# Side-chain changes in a minibinder for a Limosilactobacillus decarboxylase domain

The starting design is a 65-residue minibinder that lays two helices against the Orn/Lys/Arg decarboxylase N-terminal domain protein of Limosilactobacillus. All structures and binding effects described here are computed, and none has been tested experimentally.

Target sequence: MAKLKIATTDDAKQYFTTNRKLVDVHDTDFVDVSAVVIDEDDIDVLEAVRKTEFGIPVFIETKNPDAVDAKILSQIYQLIDTNDKYDQNLVNRSIDHAATKYESKILPPFFKELQSYVRDLLVRNI

Starting binder: SISKRELRRKLRPVIEGKFRRNYRRFFGHLPESPEEIETYNRQREHFVRKHMRKIMRWADENVFN

Folding the sequences together gives this model.
Amino acid sequence: MAKLKIATTDDAKQYFTTNRKLVDVHDTDFVDVSAVVIDEDDIDVLEAVRKTEFGIPVFIETKNPDAVDAKILSQIYQLIDTNDKYDQNLVNRSIDHAATKYESKILPPFFKELQSYVRDLLVRNI
Amino acid sequence: SISKRELRRKLRPVIEGKFRRNYRRFFGHLPESPEEIETYNRQREHFVRKHMRKIMRWADENVFN
């Protein structure tokens, strides 16, 4: 299965790496996206993502994780602490795991399902 | 063979059904208040438009060319 994109920003992408293609959060409709990685200055993106029904995992990068509102915490997959305790390997694996779970269980099989549906229509003489 | 118009007609309810199931799975229920219903309808049309564009582009390249 082809990997979906990660939606991010120029600032946020400095703290992780991935084999997935990247797209800016302002340049996407999230249809081809399996994870969102933003910082706390872009919390408005969270609202935009949650207005879709996809349940795309959202990561928020912050230097002050203890200050993040509990209401925000309940809507995201994970905070990424970008202070001196930063472990990029752990962050990369967490993002990859969340995106893979989303790709396999929630939405990306849908595009493959649509492709199969189209092919079945051509075979069935409906 | 199937026309592009007929393919879109058959795809729409499939895409709408997926939106409805995903909404219910993510929120635990369908929309209830008038504001939730209005938002739901707008998001559904957005979801349909985006997925339809993607699958029809794929079909142009793999089915109709």

From the binder's first helix, Leu7, Leu11, Val14 and Ile15 cover a largely hydrophobic helical stretch of the target, including Phe110, Leu114, Tyr117 and Val118. The second helix meets the same stretch through Phe47, His51, Lys54, Ile55 and Trp58. Binder Asn22, Tyr23 and Phe26 lie near target residues 50 to 55. Each candidate is compared with the parent sequence, the best design up to that point.

1. The predicted outcome for Leu11→Ala with Lys54→His is a loss. In the parent sequence, Leu11 rests on target Tyr117 and Val118, and Lys54 on target Phe111. The candidate cannot be placed reliably. Alanine probably leaves a hydrophobic gap, although either change could be responsible.

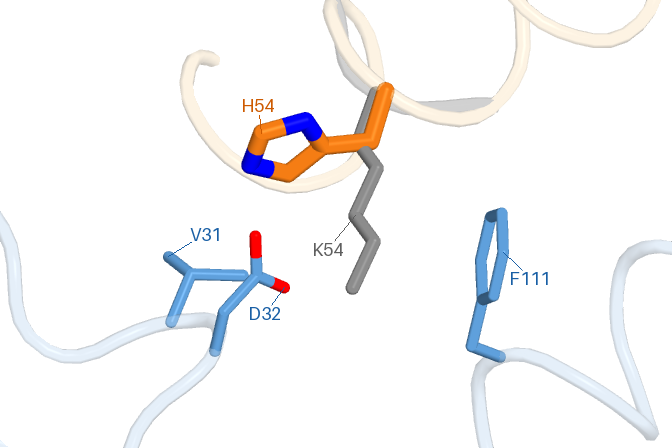
Lys54→His overlaid on the parent pose near target Val31, Asp32 and Phe111, with the old side chain gray, the new one orange and target residues blue. Only one of the repeated predictions is pictured each time, with dashes for its possible hydrogen bonds; the description keeps to bonds found in a majority of the models.

2. Once Lys10→Ile and Arg24→Lys are introduced, the predicted interaction stays about the same. Lys10 originally lies against target Leu121 and forms a backbone hydrogen bond with Tyr117, while Arg24 only grazes target Glu53. The candidate's pose is uncertain, so contacts cannot explain the tie, and the parent sequence stays.

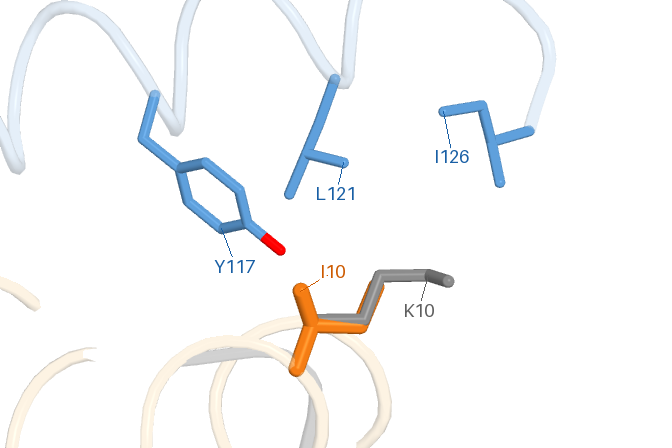
Lys10→Ile overlaid on the parent pose near target Tyr117 and Leu121.

3. Carrying Ile15→Trp and Phe47→Leu, the modeled complex appears less stable than the parent. Both original residues touch target Phe110, and Ile15 also reaches Leu114. No dependable pose emerges. Enlarging one side chain while shrinking the other may spoil the fit around Phe110.

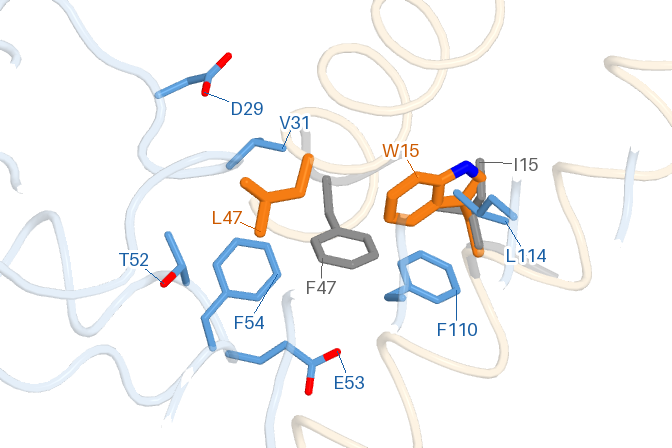
Ile15→Trp and Phe47→Leu overlaid on the parent pose, with target Phe54, Phe110 and Leu114.

4. For Asn22→Asp with Phe26→His, the computed result is a gain. Asn22's contacts with target Glu53, including a backbone hydrogen bond, give way to a faint touch on Phe54. Position 26 moves from target Arg50 and Gly55 onto Phe54. Elsewhere, binder Gln43 hydrogen-bonds to the target's Arg50 backbone, His46 meets target Thr52, and Lys50 forms a salt bridge with target Glu53. The benefit may come from this resettling, and both changes are kept.

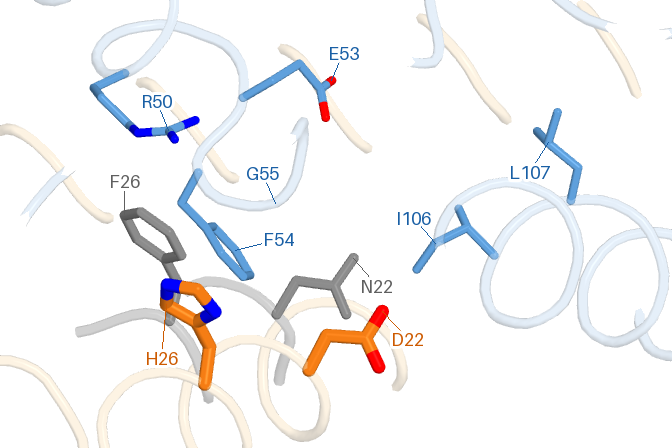
Asn22→Asp and Phe26→His beside target Arg50, Glu53, Phe54 and Gly55.

5. With Lys54→Ile in place, predicted binding is essentially unaltered. Isoleucine keeps the contact with target Phe111 and adds Leu107, while binder His51 reaches target Ile106. The extra hydrophobic contact brings no evident advantage, and the change is not adopted.

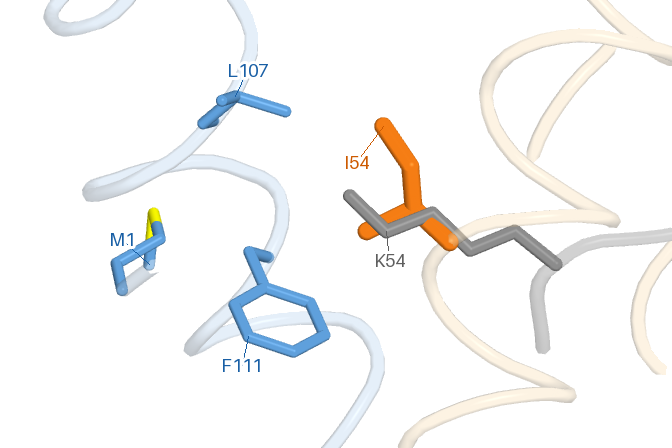
Lys54→Ile beside target Leu107 and Phe111.

6. Bearing Arg42→Lys and His46→Gly, the complex is predicted to be less stable. Position 42 loses a marginal contact with target Lys51. His46 lies against target Thr52 and Glu53 and hydrogen-bonds to the latter, whereas glycine merely brushes Val31. Removing this side chain is the likelier cause, especially as glycine also tends to destabilize helices.

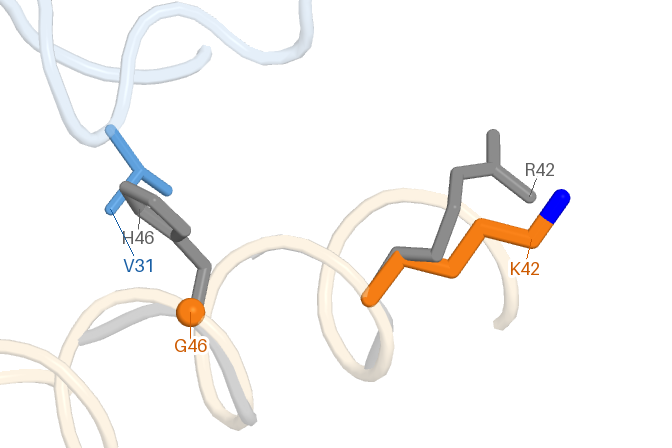
His46→Gly and Arg42→Lys with target Val31, the parent binder overlaid on the new pose.

7. Lys10→Leu with Ile55→Phe amounts to a predicted loss. Leu10 retains target Leu121 but lacks the backbone hydrogen bond to Tyr117. Phe55 adds target Val118 to its contacts with Phe111, Leu114 and Gln115, but binder Leu11 and Trp58 both lose Val118, and Trp58 also loses target Arg119. The ring may displace its neighbors, outweighing new contacts with target Ile106 and Leu107.

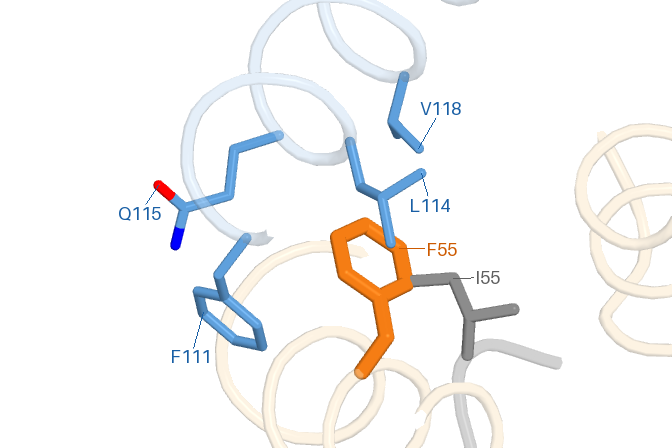
Ile55→Phe among target Phe111, Leu114, Gln115 and Val118.

8. Once Phe27→Tyr and His51→Phe are introduced, the modeled interaction strengthens. Position 27 stays on target Phe54. Where His51 touches only target Phe110, phenylalanine also reaches Leu107 and Leu114, suggesting that a nonpolar ring suits this hydrophobic surface. Both changes enter the parent sequence.

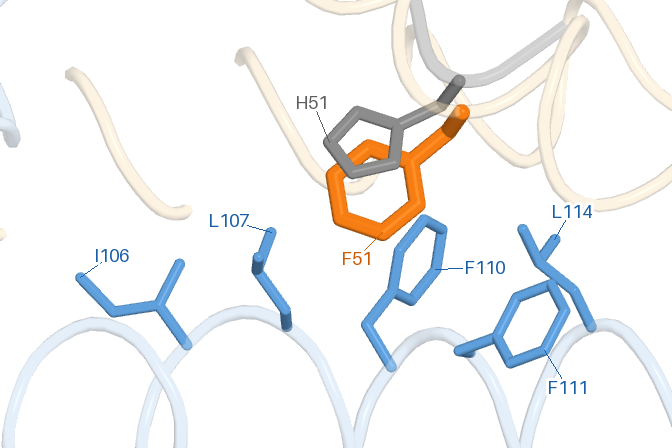
His51→Phe among target Leu107, Phe110, Phe111 and Leu114.

9. Carrying Ile15→Trp and Tyr27→Leu, the modeled complex appears far less stable. The parent's Ile15 sits on target Phe110 and Leu114, and its Tyr27 on target Phe54, but the candidate has no reliable pose. Tryptophan may again be too bulky at position 15, though it is never tested alone.

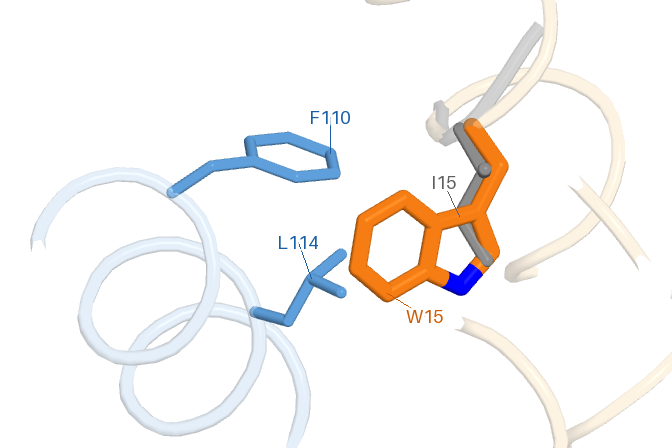
Ile15→Trp overlaid on the parent pose near target Phe110 and Leu114.

10. The computed outcome for Phe51→Tyr is a loss. Tyrosine keeps target Leu107, Phe110 and Leu114, and adds both packing and a hydrogen bond to the backbone of Ile106. One possible explanation is that this bond does not repay the cost of drawing a hydroxyl out of water into hydrophobic surroundings.

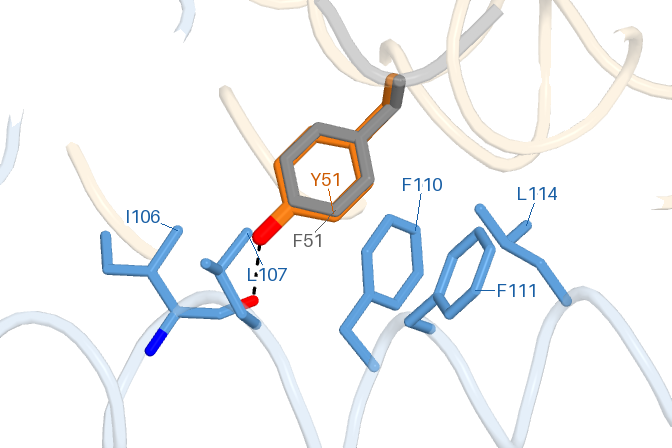
Phe51→Tyr among target Ile106, Leu107, Phe110 and Leu114.

11. After the reversion Phe51→His, the predicted interaction weakens. Histidine retains only target Phe110. Binder His46 also loses a hydrogen bond to the target's Asp29 backbone, and Lys50 its salt bridge with target Glu53. This single change shows that phenylalanine contributes in its own right, probably through broader nonpolar packing.

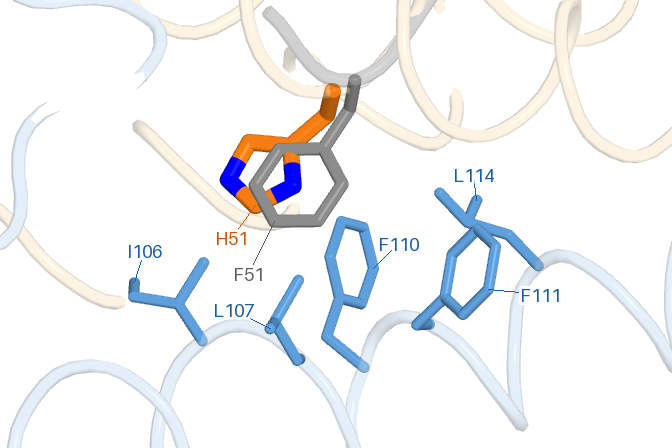
Phe51→His among target Leu107, Phe110 and Leu114.

12. With Asp22→Trp and Tyr23→Trp, the complex is expected to be less stable. Trp22 packs against target Phe54 and Ile106, where aspartate hardly reaches Phe54, but position 23 loses most of its own contact with that ring. Two adjacent indoles may crowd each other.

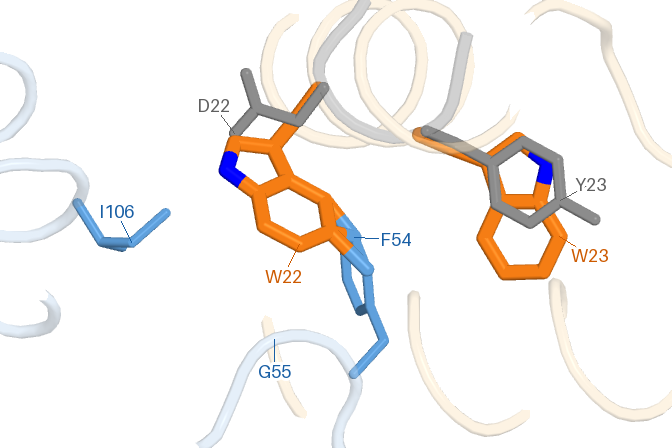
Asp22→Trp and Tyr23→Trp beside target Phe54 and Ile106.

13. Gly17→Ala with Lys54→Arg yields a predicted gain. Arginine keeps target Phe111, while its guanidinium group can reach a neighboring loop, where the residue forms a salt bridge with Asp32 and a hydrogen bond to the Val31 backbone. Binder His46 gains a hydrogen bond to target Glu53, and Lys50 a contact with target Leu107. Position 17 has no steady target contact either way, but alanine may stabilize the helix. Both changes are kept, their contributions unresolved.

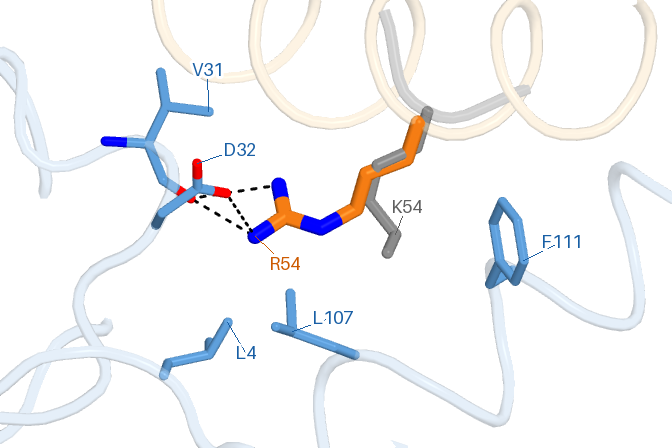
Lys54→Arg beside target Val31, Asp32 and Phe111.

14. Once Phe47→Ile and Arg54→Val are introduced, the modeled interaction weakens sharply. The candidate has no trustworthy pose. Isoleucine removes an aromatic partner of target Phe110, and valine cannot reproduce arginine's polar bonds to target Val31 and Asp32. Since isoleucine could replace lysine at position 54, the change at 47 may well share the blame.

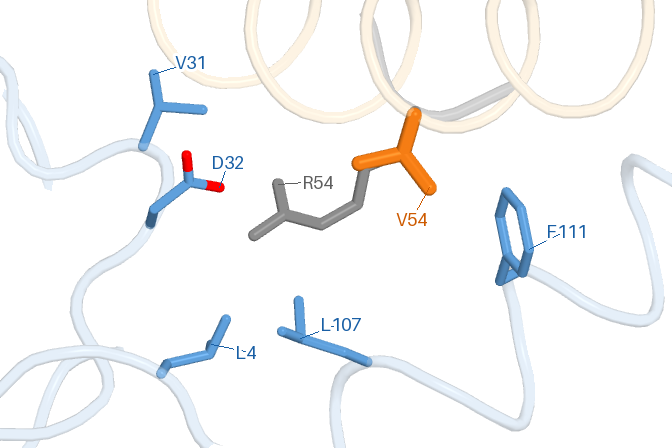
Arg54→Val overlaid on the parent pose near target Val31, Asp32 and Phe111.

15. Carrying Lys18→Gln and Tyr27→Thr, the modeled complex appears less stable. Gln18 preserves the contact with target Phe110, but Thr27, probably too short, loses Phe54. Although binder Gln43 now touches that ring, Lys10 loses its backbone hydrogen bond to target Tyr117, and Thr39 parts from target Lys51.

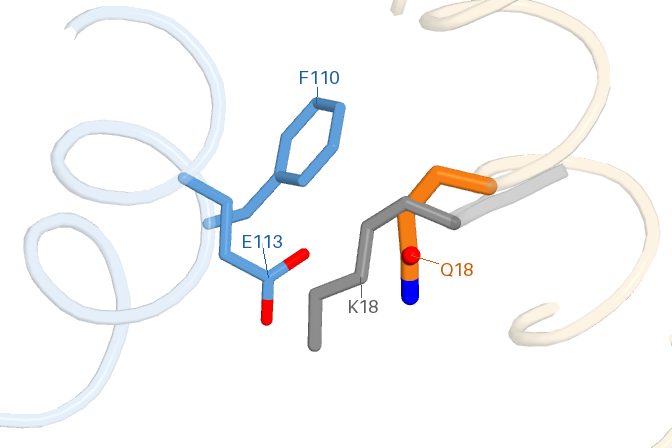
Lys18→Gln beside target Phe110 and Glu113.

16. For Thr39→Ile, the predicted outcome is a gain. Both residues rest on target Lys51, and binder Gln43 gains a contact with target Phe54. Isoleucine may better match the aliphatic part of the lysine, though the contacts only partly explain the result. The change is kept.

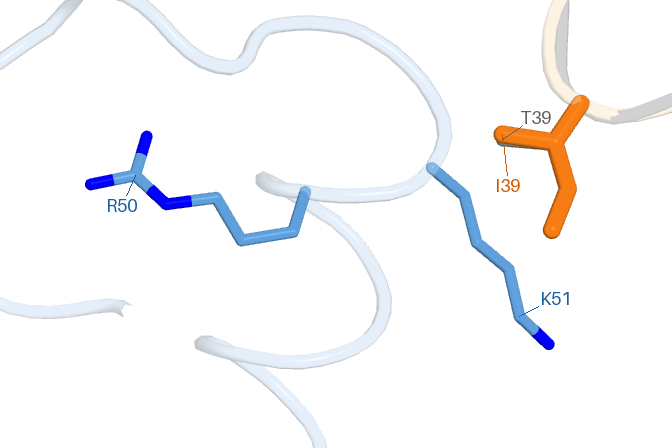
Thr39→Ile beside target Arg50 and Lys51.

The best design overall combines Gly17→Ala, Asn22→Asp, Phe26→His, Phe27→Tyr, Thr39→Ile, His51→Phe and Lys54→Arg. Its interface is modeled with confidence, and it is predicted to bind far better than the starting design.

Final binder: SISKRELRRKLRPVIEAKFRRDYRRHYGHLPESPEEIEIYNRQREHFVRKFMRRIMRWADENVFN

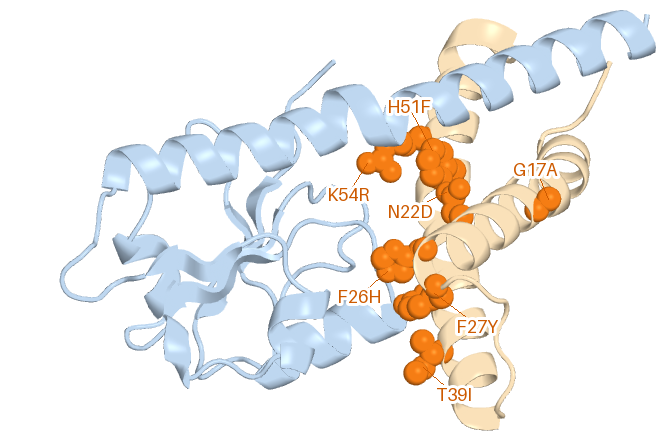
The final complex, with the target pale blue, the binder pale orange and side chains that differ from the start as orange spheres.

Against this target, the predictions favor close nonpolar coverage of the helical surface from Leu107 to Leu122. On the binder, that means aliphatic residues at 11, 15 and 55, phenylalanine at 47 and 51, and the retained Trp58. Target Phe54 is covered by the rings of binder Phe19, His26 and Tyr27, and target Lys51 by binder Ile39. The target's acidic loop residues are met by basic binder side chains: Lys50 pairs with Glu53, Arg53 with Asp29, and Arg54 with Asp32, while binder His46 fits against both loops.

The predictions most clearly disfavor a more polar ring at binder position 51. With less certainty, because the changes come in pairs, they also disfavor added bulk at 15, 22, 23 and 55, smaller residues at 11 and 46, and loss of the aromatic ring at 27 or 47. An added contact appears most useful when its chemistry matches the site and the neighboring contacts survive.